Fitting a nanobody to a DPANN nuclease domain

The surface this nanobody covers is formed mainly by a strand near the target's N terminus and a neighbouring helix, where hydrophobic side chains lie among charged ones. The target is a Phage-Barnase-EndoU-ColicinE5/D-RelE like nuclease 3 domain-containing protein from the DPANN group, possibly just one domain of it.

Target sequence: MGIIFEVKDKTDRKLRMTDYNWYHIVKRHPEIASNKEKIVETLENPDKITDSLEDEETKYYYKYYKNRPSPYRYMRVIAKYLNGKGFIISSHFVKAMQ

Starting nanobody: QVQLVESGGGLVQTGGSLRLSCAASGRIPSNTLIGWFRQAPGKEREFVSSIRWGRILIFYANSVKGRFTISRDNAKNTVYLQMNSLKAEDTAVYYCAAKRLGPSIYLTESGVDYWGQGTQVTVSS

Predicted complex (target, then binder):
């Protein structure tokens, strides 16, 4: 399993994008293929971070992008922190922050 | 303002490992991108890996992911490239490169401000 990029999130924790997760994200959300930069921006400088109600190790990062096509103008990045390691498990554009 | 000196190249058998070092002189601003390109004979120079100096941000080329690891040592002003599971296709001159200050998160060949002299890596079967 290969790491294609690593970034520190807003709280200075390291997050890794694996080739497995990247493949699945792009397969489900093809528009993400050209938007790695927005994933990095959202993790480094989010507008909002929320916790998963079902999984205390999961955080949702949101950032607004005014130039994105309506109505999907928020990037959501889902990060999971487990065993001292952090991984980006999903991302796509959504209509609102939750 | 930044000078880059590579070391650690050499001859190694397929499956082997090498560690390249890139020592930077002078003060390195926190947005500086430092990394590696390589050029095989008859081919264009290609991106290998990059690291942002301040807040860590690391990228790998598809051809090296899972085999190469980039890291830094702030105290020594040095970036390392650990190259494992080496293949014949990894044979190239490896260049350290740096791009100072800018909004881009990507180290592109056209954006490089400073190049090292290069170090030869040869992988034999």
């Amino acid at each position: 399993m290969g790491i294609i990029f690593e970034v520190k999130d807003k709280t200075d924790r390291k997050l890794r994008m694996t080739d497995y997760n990247w493949y699945h994200i792009v397969k489900r959300h093809p528009e993400i293929a050209s938007n790695k930069e927005k994933i990095v921006e959202t993790l480094e400088n989010p507008d909002k971070i929320t916790d998963s109600l079902e999984d205390e190790e999961t955080k949702y990062y949101y950032k607004y992008y005014k130039n994105r096509p309506s109505p999907y103008r928020y990037m959501r990045v889902i990060a999971k922190y487990l065993n001292g390691k952090g991984f980006i498990i999903s991302s796509h554009f959504v209509k609102a922050m939750q | 303002q930044v000078q880059l000196v590579e070391s650690g190249g050499g001859l190694v058998q397929t499956g082997g490992s090498l560690r390249l070092s890139c020592a930077a002189s002078g003060r390195i601003p926190s947005n500086t991108l430092i990394g590696w390109f390589r050029q095989a004979p008859g081919k264009e120079r290609e991106f290998v890996s990059s690291i942002r100096w301040g807040r860590i941000l690391i990228f790998y080329a598809n051809s090296v992911k899972g085999r190469f690891t980039i890291s830094r040592d702030n105290a020594k002003n040095t970036v390392y490239l650990q190259m494992n599971s080496l293949k014949a296709e990894d044979t190239a001159v490896y260049y350290c490169a740096a791009k100072r200050l800018g909004p881009s998160i990507y180290l592109t060949e056209s954006g490089v401000d400073y190049w090292g002299q290069g170090t030869q890596v040869t992988v034999s079967s």

Numbering runs sequentially along each chain, with no antibody scheme. Every residue discussed below 50 is the target's, and every one above 50 is the nanobody's.

At the start, CDR2 runs along the target's strand, where I58 and framework residue Y60 make backbone hydrogen bonds with E6 and I4. I105 in CDR3 rests on the helix, and salt bridges join R52 to E44 and framework K65 to D19.

All structures and outcomes here come from comparing predicted complexes, and none is measured. Each mutant is built on, and judged against, the best design so far, called the working design.

1. What do I56M and F59W do together in CDR2? Result: the mutant is expected to be a stronger binder and becomes the working design. I56 only grazes the target's E6, V7 and K8, whereas methionine packs against all three, reaches K14 and makes a backbone hydrogen bond with K8. Tryptophan keeps the contact of F59 with strand residue F5 and extends to K36 and V40 on the helix. Both swaps seem to fill spare room, but their contributions cannot be separated.

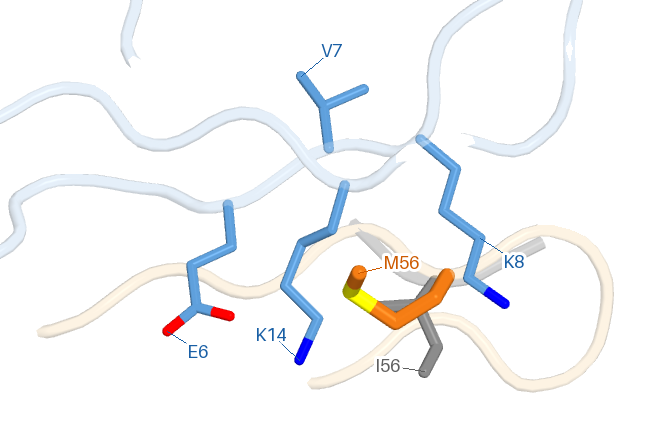
I56M beside E6, V7, K8 and K14, with the old side chain gray, the new one orange and target residues blue. These views use one predicted model apiece and draw its polar contacts as dashes; the text counts only contacts that most of the models share.

2. How does the design respond to R52T in CDR2 with I105V in CDR3? Result: a much weaker binder is expected. Threonine has neither the charge nor the reach for the salt bridge R52 makes with E44, and valine offers E37 and V40 one carbon less than isoleucine. The mutant has no reliable modelled position on the target, and either swap could be responsible.

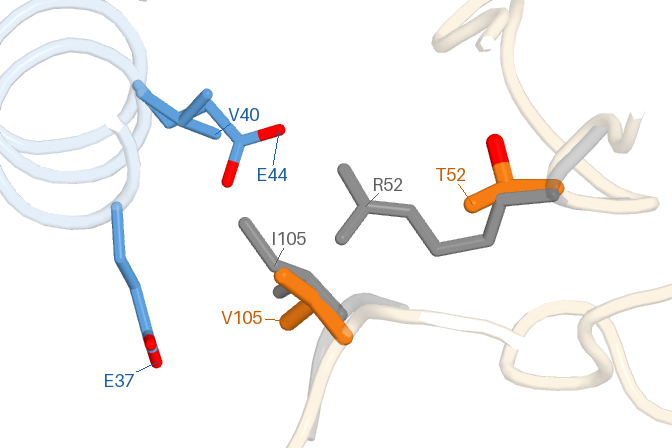
R52T and I105V laid onto the earlier pose, with target E37, V40 and E44.

3. What about I105S alone? Result: this mutant is expected to bind far more weakly. Isoleucine lies against V40 and E37 on the target's helix, while the serine version finds no convincing placement. A small polar side chain probably leaves that patch poorly covered.

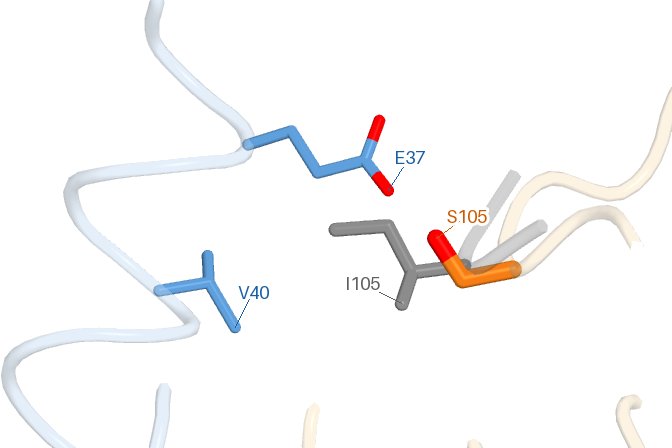
I105S laid onto the earlier pose, with target E37 and V40.

4. How does R55Y fare in CDR2? Result: the expectation is a much weaker binder. R55 hydrogen bonds to the backbone of the target's K8 and D9 and leans on E44. A rigid, neutral tyrosine may be unable to replace a flexible, positive side chain here, and no trustworthy complex emerges.

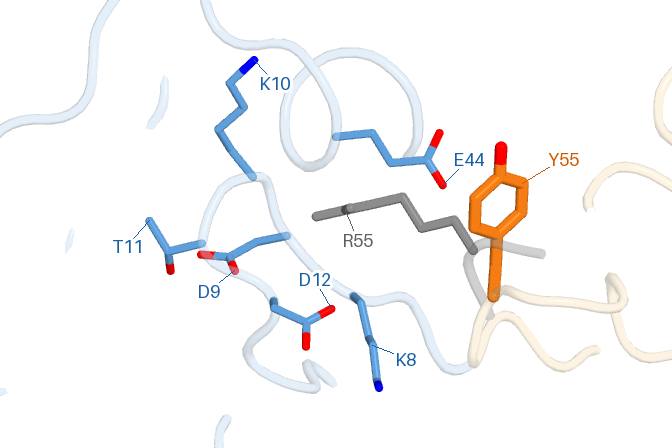
R55Y laid onto the earlier pose, with target K8 through D12 and E44.

5. What happens with R52Y? Result: expected binding is far weaker, and the working design stands. Tyrosine is large and can donate a hydrogen bond, but it cannot form the salt bridge with E44. The mutant's placement is uncertain, though this single swap suggests that bulk is no substitute for arginine's charge.

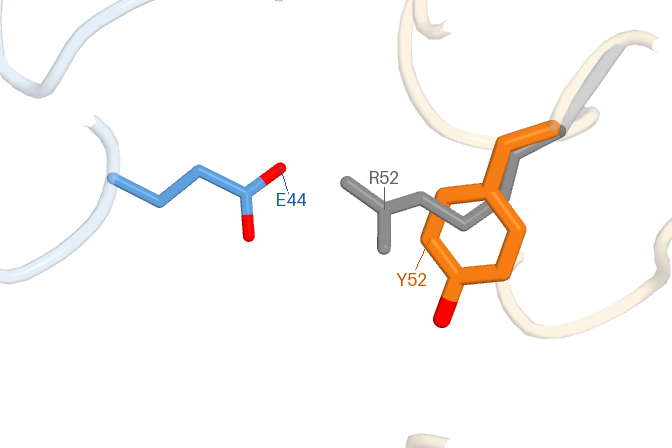
R52Y laid onto the earlier pose, with target E44.

6. What comes of pairing R55N with I58K? Result: the pair is expected to make a much weaker binder. Asparagine is shorter than the arginine that reaches K8, D9 and E44. Lysine might seem a match for the acidic E6, but it replaces an isoleucine that packs on that residue and pairs with its backbone. With no dependable structure, the loss cannot be assigned to either swap.

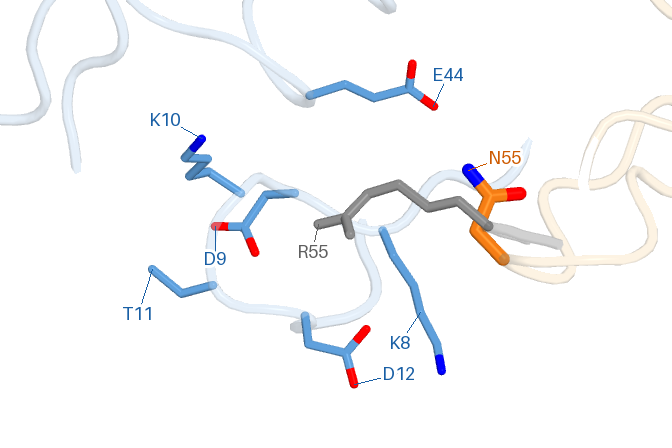
R55N laid onto the earlier pose, with target K8 through D12 and E44.

7. What does L57M do in CDR2? Result: a far weaker binder is expected. L57 touches both V7 on the target's strand and V40 on its helix, while the methionine mutant settles into no clear pose. Both side chains are hydrophobic, so leucine's compact, branched shape may be what matters.

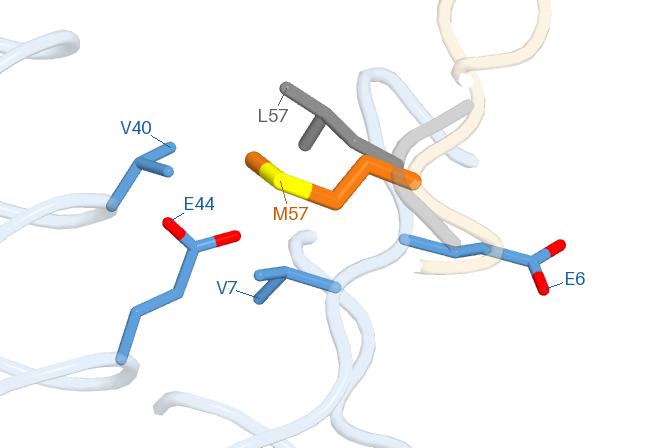
L57M laid onto the earlier pose, with target E6, V7, V40 and E44.

8. And I58S by itself? Result: this one is expected to be much weaker than the working design. I58 packs against E6 and hydrogen bonds to it through the backbone. Serine could in principle keep that bond, yet the predicted complex is unreliable. Isoleucine favors an extended backbone, so it may help hold this stretch in shape for pairing.

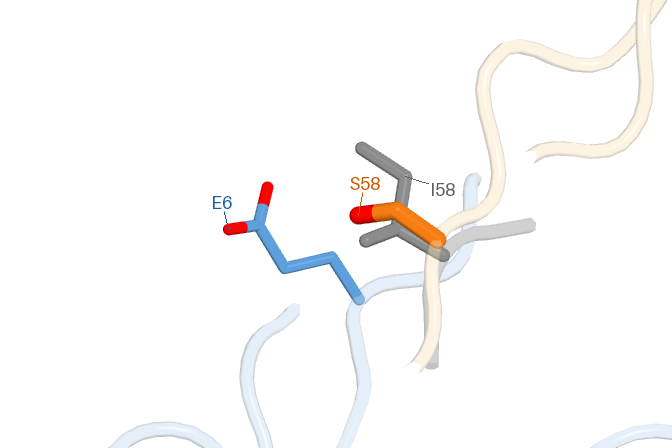
I58S laid onto the earlier pose, with target E6.

9. What follows from M56W? Result: the mutant is expected to be a stronger binder, and it is the new working design. Tryptophan keeps methionine's packing on E6, V7, K8 and K14 and the backbone bond with K8, and adds a hydrogen bond to E6. Its broad ring probably suits the long carbon stems of these charged side chains. The gain comes even though R55 loses its bond to D9 and I58 stops packing on E6.

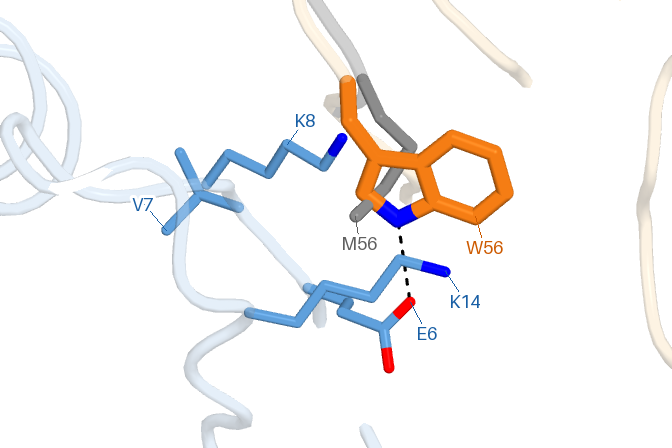
M56W with target E6, V7, K8 and K14.

10. How do L57H and W59F fare together? Result: binding is expected to be far weaker. Histidine puts a polar ring where leucine meets V7 and V40, and phenylalanine shrinks the ring that lies on F5 and K36. No credible pose is found. Since the starting design docks with F59, histidine is the likelier cause, although this pair cannot prove it.

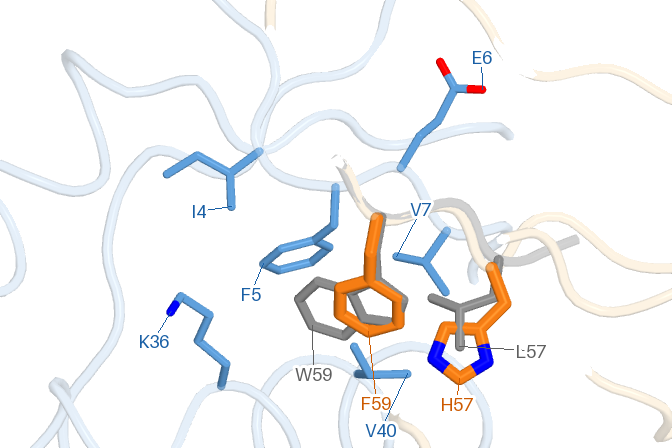
L57H and W59F laid onto the earlier pose, with target I4 through V7, K36 and V40.

11. What about R52V with T108S in CDR3? Result: the mutant is expected to be a much weaker binder. Valine cannot make the salt bridge to E44, while T108 has no consistent target contact to lose. The complex is too uncertain to inspect, but the earlier R52Y result points toward the missing arginine.

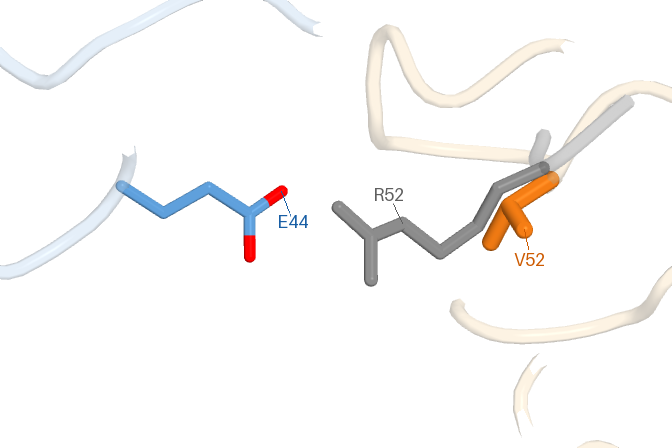
R52V with target E44.

12. What does Y106F change in CDR3? Result: a stronger binder is expected, and this mutant takes over as the working design. Tyrosine only brushes K36 and E37 on the target's helix, whereas phenylalanine packs against E37. Removing the hydroxyl may let the ring settle closer.

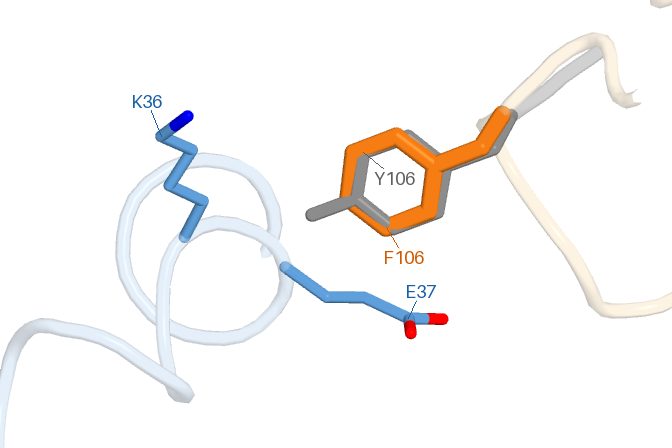
Y106F with target K36 and E37.

13. How does I58V compare? Result: expected binding is essentially unchanged, so the working design keeps I58. Valine preserves the backbone hydrogen bond with E6 and also packs against that residue, for no clear gain. Like isoleucine, and unlike serine or lysine, it branches close to the backbone, which fits the idea that this position supports strand pairing.

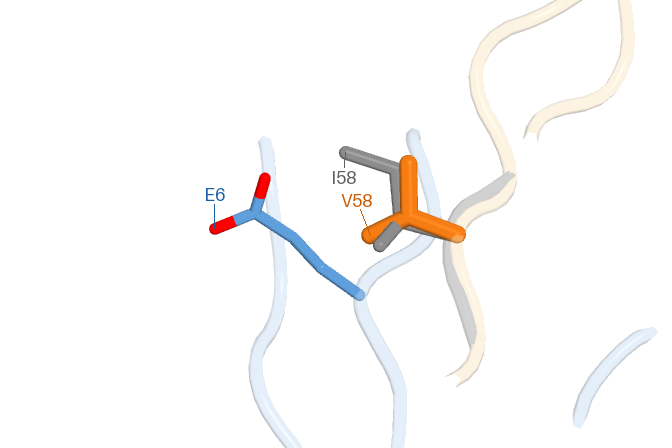
I58V with target E6.

14. What happens with I105A? Result: the mutant is expected to be a weaker binder. Alanine still touches E37 and gains a backbone hydrogen bond to it, but loses isoleucine's contact with V40. The new bond apparently does not make up for the lost hydrophobic cover, consistent with the serine result.

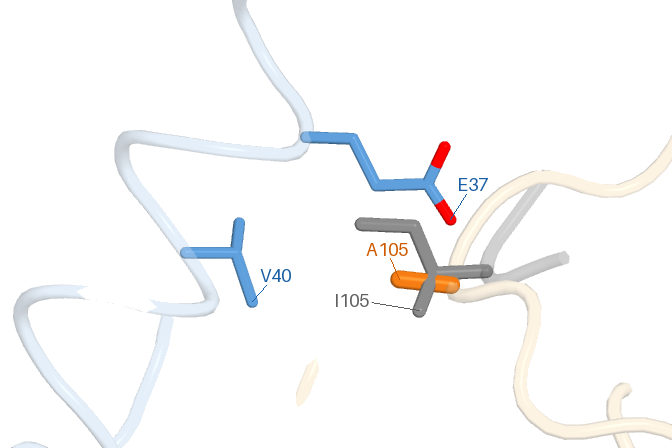
I105A with target E37 and V40.

15. What do L57Q and W59E do as a pair? Result: a far weaker binder is the expectation. L57 lies on V7 and V40, and W59 on F5, K36 and V40. Polar glutamine and charged glutamate probably suit this largely hydrophobic patch poorly, even with K36 nearby. The mutant has no well-defined pose, and the two effects cannot be told apart.

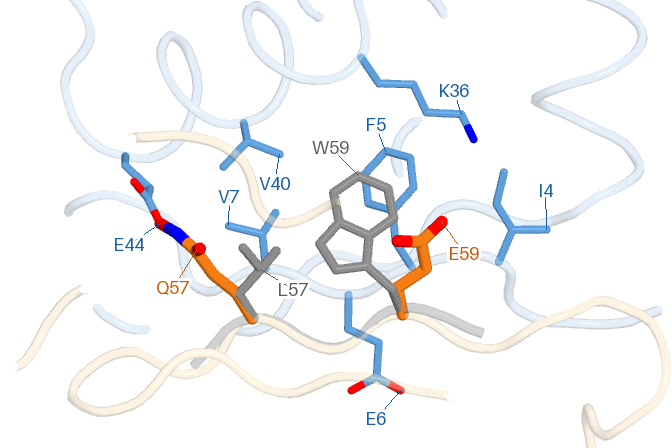
L57Q and W59E laid onto the earlier pose, with target I4 through V7, K36, V40 and E44.

16. How does R55T fare? Result: it is expected to bind more weakly than the working design. By now R55 concentrates on the target's E44, with a salt bridge, packing and a hydrogen bond to its backbone. Threonine hardly reaches E44. As with tyrosine and asparagine, the long, positive side chain is probably what is missing.

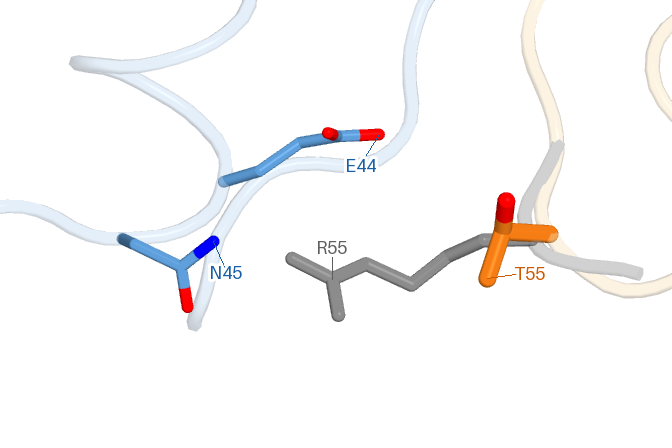
R55T with target E44 and N45.

17. What does L57M do now that W56 and F106 are present? Result: once again, a much weaker binder is expected. Methionine makes only glancing contact with E6, V7 and V40, where leucine packs against both valines. The same outcome in two backgrounds supports a need for leucine's shape.

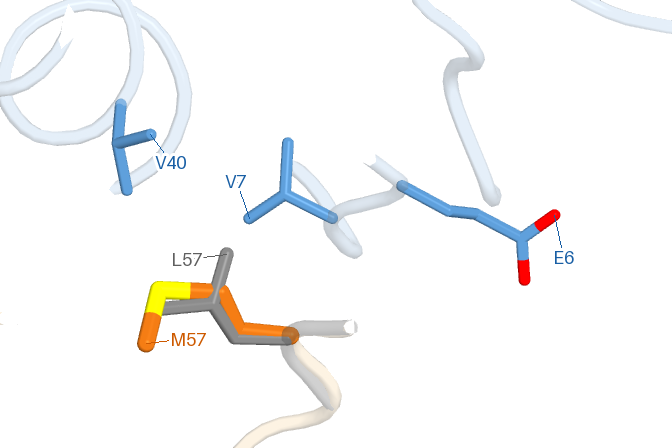
L57M with target E6, V7 and V40.

The best design overall is the mutant from trial 12, which differs from the start by I56W, F59W and Y106F. Its interface is predicted with confidence, and it is expected to be a much stronger binder than the starting nanobody.

Final nanobody: QVQLVESGGGLVQTGGSLRLSCAASGRIPSNTLIGWFRQAPGKEREFVSSIRWGRWLIWYANSVKGRFTISRDNAKNTVYLQMNSLKAEDTAVYYCAAKRLGPSIFLTESGVDYWGQGTQVTVSS

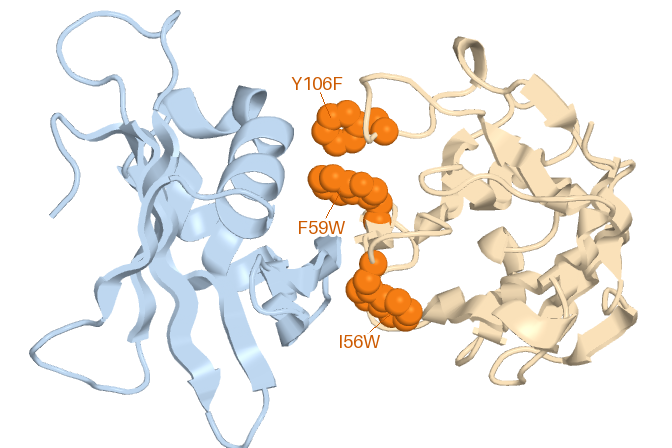
The final complex, with the target pale blue, the binder pale orange and the side chains that differ from the start as orange spheres.

So what does this target want? The predictions favor a binder that pairs its backbone with the target's strand, through positions 56, 58 and 60, and covers the hydrophobic patch of F5, V7 and V40. That means leucine at 57, a sizeable hydrophobic residue such as isoleucine at 105, and isoleucine or valine at 58. Rings do well around this core: tryptophan at 56, phenylalanine at 106 and tryptophan at 59, though that last gain is never tested alone.

The predictions also favor arginines at 52 and 55 facing E44, while the K65 salt bridge to D19 persists untested. They disfavor neutral replacements for either arginine, small side chains at 105, serine at 58 and even methionine at 57. Polar swaps at 57 and 59, tried only in pairs, also look best avoided.